The target is acetylglucosaminylphosphatidylinositol deacetylase, and the site chosen on it poses an awkward mixed problem. An exposed strand offers its backbone to any binder strand that can pair with it, while a neighbouring helix presents arginines, a glutamate and a greasy phenylalanine side by side. A binder has to answer the positive charge, cover the hydrophobic patch and avoid crowding the acids, all with one small sheet. Structures and outcomes here are both computed: the binding calls reflect predicted interface quality, and no experiment stands behind them.

Target sequence: MSQNLIQSAGGTPWAAWQQSAHLARATWLDSRQLCPPGRRLVLIAPHPDDEILMAGGLLAGFKGREDELVLISATDGEGSHPGSSHWTEHRLRRQRPQESRLALQQLDLDLERLDWRRLHLKDGQLPREEAFLTRHLTQLLRADDLLMATWRSDGHCDHEAVGRAAAQAAATRGVHLAEVPVWAWHWAEPDDPRLPWPRAHRVQLDESRLARKRKALAAHASQLQPDGEQPPVLPPHLLDCLLQPFELVFL

Starting binder, a 67-residue minibinder: MAKHYEMIKAKSFSEIKEGAKVVEVDIITDDDGDFDYANLILKDADDNYTLARLTKDGELYLLKKVN

This is the structural model for those sequences.
């Protein structure tokens, strides 16, 4: 069901989003207001690239604060090219985590200080893991954490499962939750009432952080290049929306 | 300390820290409804938690520091 929104959509261009009254009115937020020094960020990403798509600009601000970041990679993203003779699941399981490592290095993060957990759950099957993810997050969280996850209605089944697990864990522990739309930029229309606009905030990115996000995203070559006649997994219209001088979060 | 962890196949069940208890079990079935694997949360005597996975073939995976 949730993937129908992504597959049936033509892809909303950034130019259309520029006409959105709801987006234009979303509250600006400084990244230091969202996650000040001393507050740990726990970020859970369904697939390699999601951490950059969601929050690459925010993550660039953790240079010198890597001890305050926990990154959970739920899958290795091995299912991104179904039927490809070149990008087999075996090959992607090796390639995509390495692309994430390179992306984090492009953010100038010290990976030796980063708490990075790779769970090796099956791509496309995170709904089956929702209870497990909820319990792991609940055990991991501390009272003053910010938990960041993909939005629970983002349209991709894995993104939604992670979002639901994060929402339940955050409620259980009484910690702040930030949900991030990724695929919603693709399938939603400007001012779409399905998005929770009263919760919408634009986390400001300066030019340096945006530039680092752009470089980090480029490390995900397998997701950006065509595969023979198949277009890139990440459509250009989506990338335009995610490479703006802000990152949209629902608080 | 910022460290990297992965789910890695254990050489034997003895890699589970002595005194650890299973505090959560999550059973995963395959598309045919048959047992596939169990996700486990383990708690040691010091209240430290770790993750384990037990496959239908009896193989144990543990969340282990790799760097």
């Amino acid at each position: 069901m949730s993937q129908n929104l992504i597959q049936s959509a033509g892809g909303t261009p950034w130019a259309a989003w520029q006409q959105s009254a709801h987006l234009a009115r979303a509250t600006w937020l400084d990244s230091r207001q969202l996650c000040p020094p001393g507050r740990r960020l726990v970020l859970i990403a369904p697939h390699p690239d999601d951490e950059i798509l969601m929050a690459g600009g925010l993550l660039a601000g953790f240079k010198g604060r890597e001890d305050e970041l926990v990154l959970i990679s739920a899958t290795d993203g091995e299912g991104s090219h179904p039927g490809s003779s070149h990008w087999t699941e075996h090959r992607l399981r090796r390639q995509r985590p390495q692309e994430s490592r390179l992306a984090l290095q492009q953010l100038d993060l010290d990976l030796e200080r980063l708490d990075w957990r790779r769970l090796h759950l099956k791509d496309g099957q995170l709904p089956r893991e929702e209870a497990f993810l909820t319990r792991h997050l609940t055990q991991l969280l501390r009272a003053d954490d910010l938990l960041m996850a993909t939005w629970r209605s983002d349209g991709h089944c894995d993104h939604e499962a992670v979002g639901r697990a994060a929402a339940q864990a955050a409620a259980t522990r009484g910690v702040h939750l930030a949900e991030v739309p990724v695929w919603a930029w693709h399938w939603a229309e400007p001012d779409d009432p399905r998005l929770p606009w009263p919760r919408a905030h634009r986390v400001q990115l300066d030019e340096s952080r945006l530039a680092r996000k752009r470089k980090a995203l480029a490390a995900h070559a397998s997701q950006l290049q065509p595969d023979g006649e198949q277009p890139p997994v990440l459509p250009p219209h989506l990338l335009d929306c995610l490479l703006q001088p802000f990152e949209l979060v629902f608080l | 300390m910022a460290k990297h962890y992965e789910m890695i196949k254990a050489k034997s069940f003895s890699e589970i820290k002595e005194g650890a208890k299973v505090v959560e079990v999550d059973i995963i079935t395959d598309d045919d409804g048959d047992f596939d694997y169990a996700n486990l949360i383990l708690k040691d005597a010091d209240d430290n938690y770790t993750l384990a996975r037990l496959t239908k073939d009896g193989e144990l995976y543990l969340l282990k520091k790799v760097n």

In the starting model, the binder's first strand runs along target residues 115–118. Binder K3, Y5 and M7 make backbone hydrogen bonds there, to W116 and R118, and E6 forms a salt bridge with R118. The binder's other strands cover the target helix. E24 and D36 pair with R135 and R128, Y37 and N39 hydrogen-bond to E129, and L51 sits against F132 and H136. Binder Y49 rests on Q139, and R53 reaches the backbone of L119. This is the first working design.

The first variant combines M7→F + L51→M. Binder M7, on strand 1, makes its backbone bond to R118 and lies against L119; L51, on strand 4, covers F132 and H136. M7→F + L51→M is a large predicted loss for binding, so the working design stands. The model places neither new side chain reliably. Both are hydrophobic swaps, so a change of shape in a packed area may be the trouble, but the pair cannot be separated.

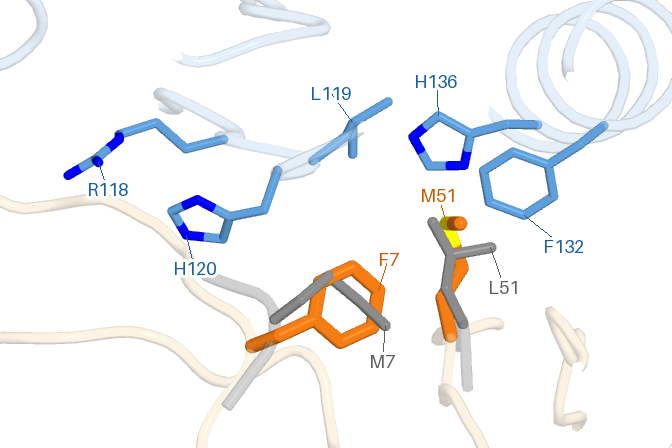
M7→F and L51→M near target residues R118, L119, H120, F132 and H136, with the old side chains gray, the new ones orange and the target blue. Here and below, any dashes link polar atoms that lie close in one sampled model; some don't hold up in repeat predictions, and the text doesn't count them.

Next comes H4→N, at the start of strand 1. The histidine side chain hydrogen-bonds to the backbone of target L111 and packs against L111 and W116. Logged H4→N. Predicted affinity for the target: improved. The change is carried forward. N4 keeps the bond to L111, adds one to the backbone of L114 and another to R101, and still rests on W116. A small, polar amide probably suits this stretch of exposed backbone better than the bulkier ring.

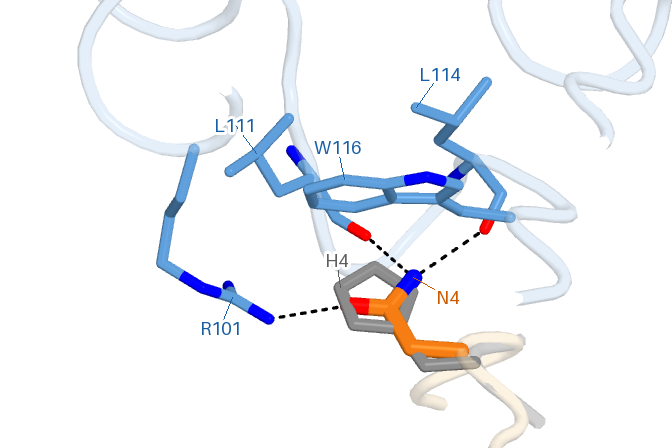
H4→N beside target residues R101, L111, L114 and W116.

The following variant makes two changes, A2→S + L63→E. Binder A2, in the leading loop, only grazes E112, and L63, on strand 5, lightly meets R117, R118 and L119. Entry for A2→S + L63→E: relative to the working design, predicted binding improves, and both changes are kept. S2 still just grazes E112, and E63 now lightly touches R117 alone. Placing an acid near arginines is favorable in charge, which may help, though the contacts are slight and the two changes arrive together. M7 loses its backbone bond to R118 in this model.

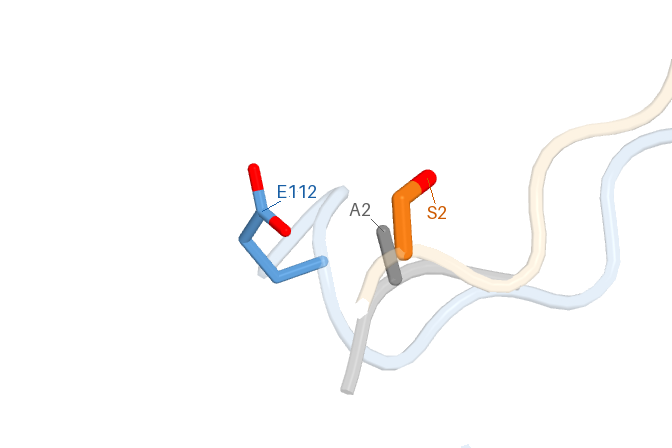
A2→S beside target residue E112.

Y5→K tests the middle of strand 1, where the tyrosine's backbone bonds to W116 and R118 and its ring lies over R117. Y5→K on the binder: predicted binding is flat against the working design, which keeps its tyrosine. The backbone bonds survive, but the lysine brings positive charge close to R117. Elsewhere, K3 trades its backbone bond with W116 for packing on R113, and M7 regains its bond to R118. The intact strand pairing may explain why the unfavorable charge costs so little.

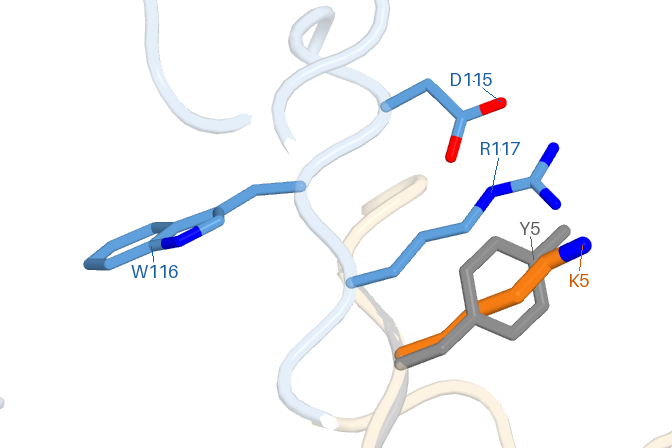
Y5→K beside target residues D115, W116 and R117.

I28→V trims a side chain on strand 2 that packs on target R128 and E129. Carrying I28→V, the binder is impaired in predicted binding relative to the working design, and the isoleucine stays. V28 still reaches R128 but no longer E129. Valine is one carbon shorter, so lost contact area is the likely reason.

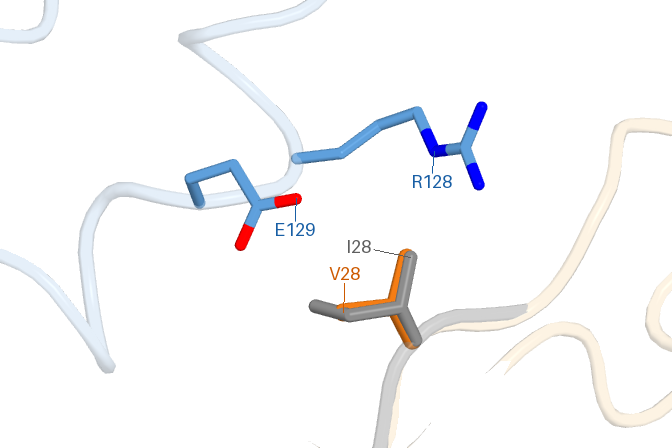
I28→V beside target residues R128 and E129.

Now N39→G + L51→V. Binder N39, on strand 3, hydrogen-bonds to E129 and packs on F132; L51 covers F132 and H136 from strand 4. Upon N39→G + L51→V, the complex is predicted to form far less readily, and neither change is adopted. The model gives no trustworthy placement for either residue. Glycine has no side chain to offer E129, and valine is smaller than leucine, so both could contribute; this variant cannot say which matters more.

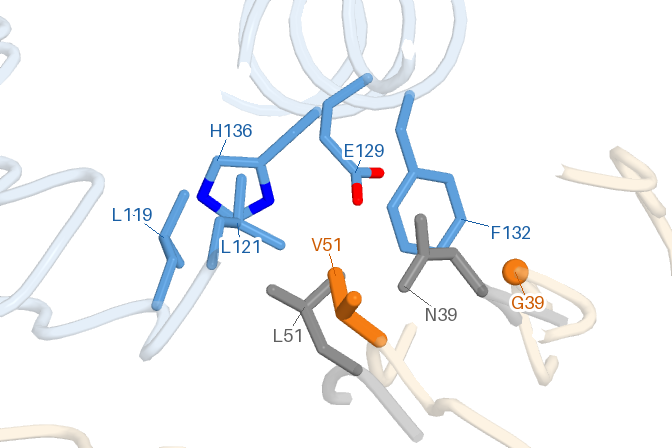
N39→G and L51→V near target residues L119, L121, E129, F132 and H136.

Y5→K returns, this time as Y5→K + Y37→A. Y5 is as before; Y37, on strand 3, hydrogen-bonds to R128 and E129 and packs on E129. Y5→K + Y37→A is a large predicted loss for binding, and the working design is unchanged. K5 behaves as it did alone, while A37 has no lasting contact with the target. R53 also gives up the backbone of L119 for a salt bridge with E129. Because Y5→K alone is neutral in this same background, the damage most likely traces to the missing tyrosine at 37.

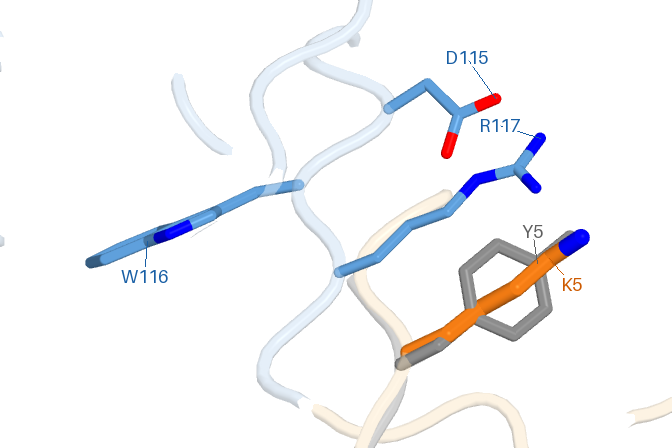
Y5→K beside target residues D115, W116 and R117.

N39→E examines position 39 by itself, replacing the amide that bonds to E129 and packs on F132. Logged N39→E. Predicted affinity for the target: much worsened. The asparagine remains. The position of E39 cannot be trusted in the model, but the chemistry offers a plausible reason: a second acid beside E129 would be repelled, where a neutral amide can hydrogen-bond.

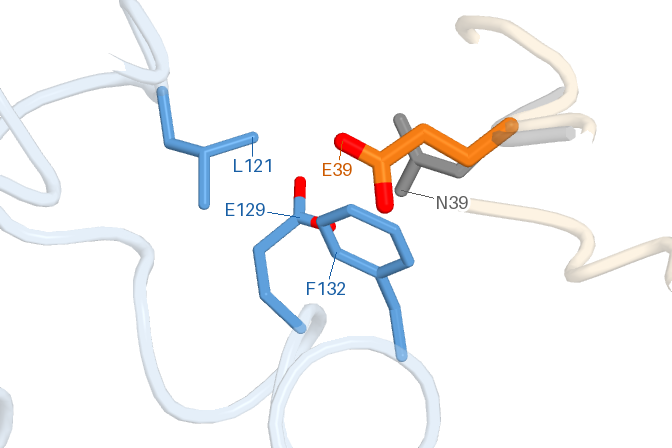
N39→E, laid onto the earlier design's pose, near target residues L121, E129 and F132.

The next variant joins D26→E + Y49→G. Binder D26, on strand 2, forms a salt bridge with R135 and packs on it and F132; Y49, on strand 4, lies against Q139. Entry for D26→E + Y49→G: relative to the working design, predicted binding deteriorates sharply, and neither change is retained. E26 keeps the salt bridge and the contact with F132, and adds A131. G49 loses touch with the target. The missing ring is therefore the likelier culprit, though the pairing leaves that unproven.

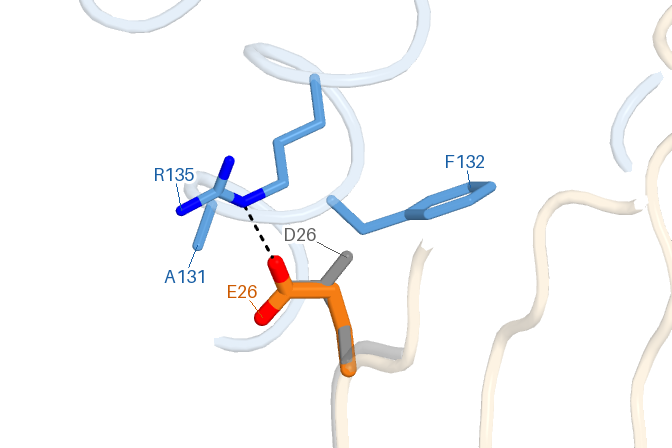
D26→E beside target residues A131, F132 and R135.

D36→F replaces an acid on strand 3 that forms a salt bridge with target R128. D36→F on the binder: predicted binding is far down against the working design, so the aspartate stays. The phenylalanine has no dependable position in the model. Whatever its true placement, it carries no charge to pair with the arginine, which probably accounts for much of the loss.

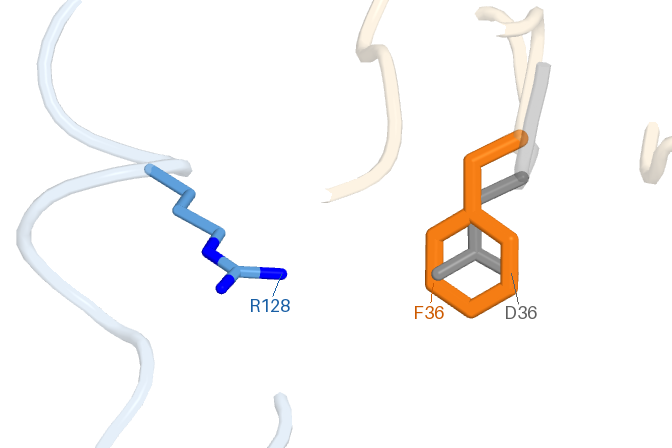
D36→F beside target residue R128.

E24→S + D31→S removes two acids. Binder E24, on strand 2, packs on R135, without the salt bridge seen in the starting model; D31 sits in a loop and has no steady contact with the target. Carrying E24→S + D31→S, the binder is improved in predicted binding relative to the working design, and both serines are carried forward. S24 merely skims R135, and S31 still touches nothing steadily. The contacts do not explain the gain, and neither change can be credited alone.

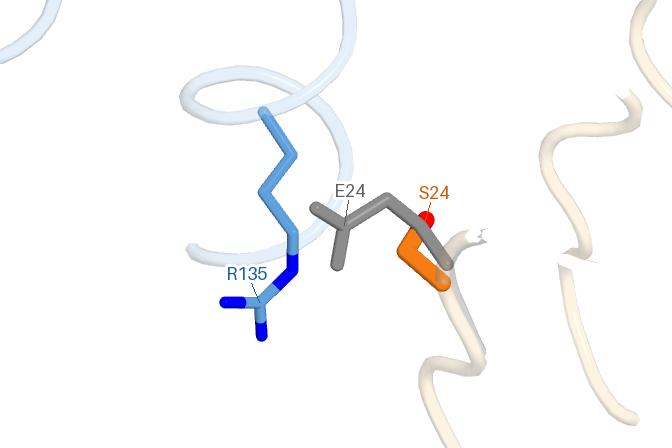
E24→S beside target residue R135.

Y49→F removes just the hydroxyl from the strand 4 tyrosine that packs on Q139. Upon Y49→F, the complex is predicted to form as readily as before, and the working design keeps its tyrosine. F49 packs on Q139 in the same way. The ring seems to supply what matters here, with the hydroxyl dispensable.

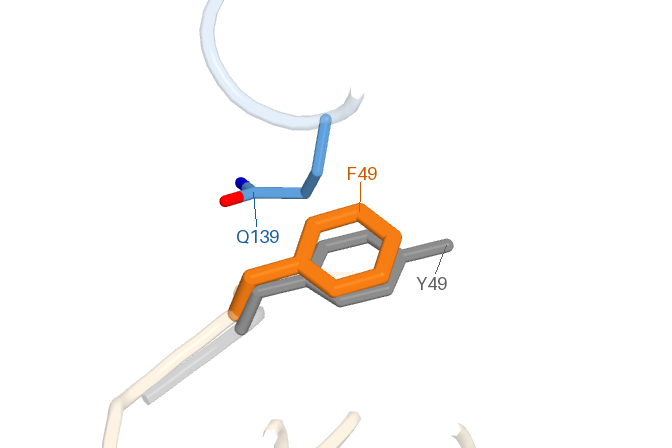
Y49→F beside target residue Q139.

K3→Y alters the loop leading into strand 1. The lysine makes backbone bonds with E112 and W116 and packs on D115. K3→Y is a predicted loss for binding, and the lysine is retained. Y3 holds the backbone bond to W116 but loses the one to E112 and the packing on D115. Lysine's positive charge suits this acidic corner, and a neutral tyrosine cannot replace it.

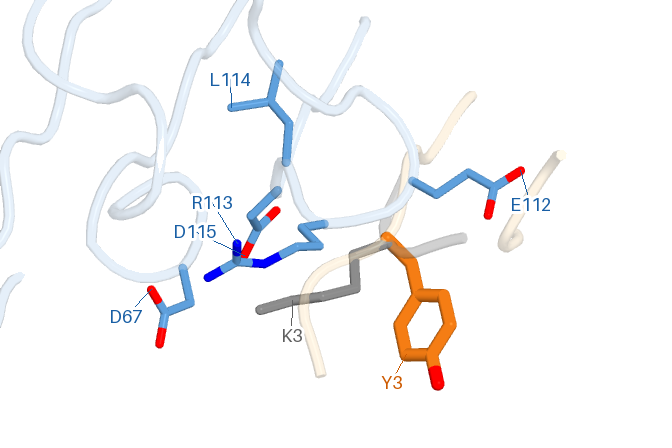
K3→Y near target residues D67, E112, R113, L114 and D115.

D36→N + Y37→V changes two neighbours on strand 3. D36 holds its salt bridge with R128, while Y37 hydrogen-bonds to R128 and E129 and packs on both. Logged D36→N + Y37→V. Predicted affinity for the target: much worsened. Neither change is kept. N36 and V37 both lack steady contact with the target. Asparagine has no charge and valine no hydroxyl or ring, so both losses plausibly count, in proportions this variant cannot settle.

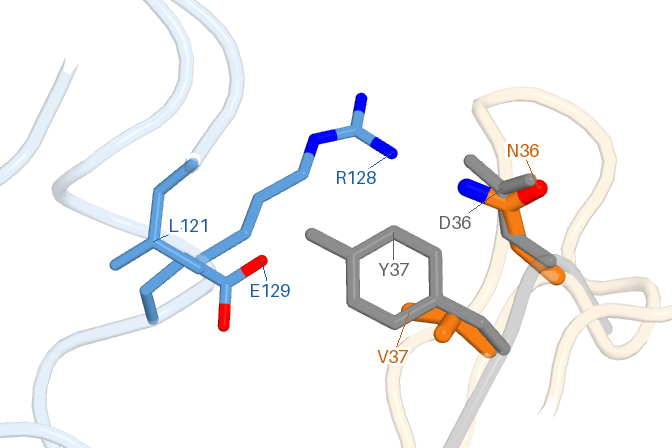
D36→N and Y37→V near target residues L121, R128 and E129.

S2→T + E63→Q revisits two positions altered earlier. S2 grazes E112, and E63 lightly touches R117. Entry for S2→T + E63→Q: relative to the working design, predicted binding persists unchanged, so serine and glutamate stay. T2 packs more fully on E112, while Q63 meets R117 as lightly as before. At such peripheral contacts, small polar swaps appear to matter little.

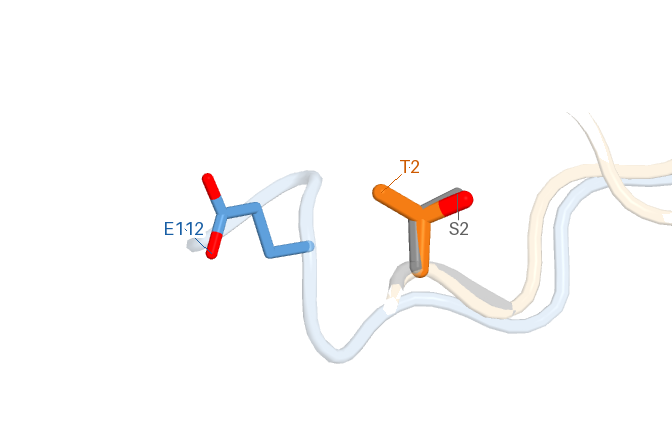
S2→T beside target residue E112.

The best design overall therefore carries H4→N, A2→S, L63→E, E24→S and D31→S, and its predicted binding is far better than the start's. N4 still bonds to the backbone of L111 and L114, though its contact with R101 is absent from the final model.

Final binder: MSKNYEMIKAKSFSEIKEGAKVVSVDIITDSDGDFDYANLILKDADDNYTLARLTKDGELYLEKKVN

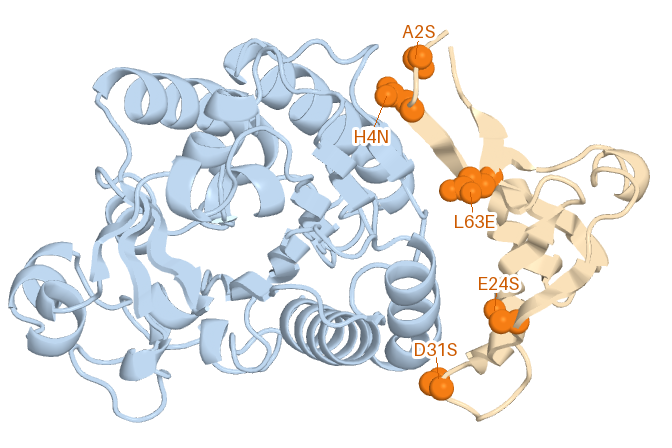
The whole final complex, with the target pale blue, the binder pale orange and the side chains that differ from the start shown as orange spheres.

What do the predictions favor against this target? First, a strand that pairs with target residues 115–118, led in by a lysine at 3 near D115 and a small amide at 4 that reaches the backbone of L111 and L114. Position 5 is forgiving, since tyrosine and lysine score alike while the backbone bonds hold.

The helix is more demanding. R128 wants an acid at 36; phenylalanine fails there, and so does asparagine, though only alongside a change at 37. Position 37 wants a tyrosine that can both bond and pack, and 39 a neutral amide, because an added acid faces E129. Position 28 favors the full size of isoleucine, and 49 an aromatic ring, with or without its hydroxyl. An acid at 26 answers R135, but whether glutamate serves as well as aspartate remains open.

M7 and L51 are best left alone, although every variant touching them changed something else too. Serines at 24 and 31 are favored as a pair, for reasons the contacts do not show. The main things to avoid are stripping side chains from the centre of the helix-facing surface, leaving R128 without its acid, and placing negative charge beside E129.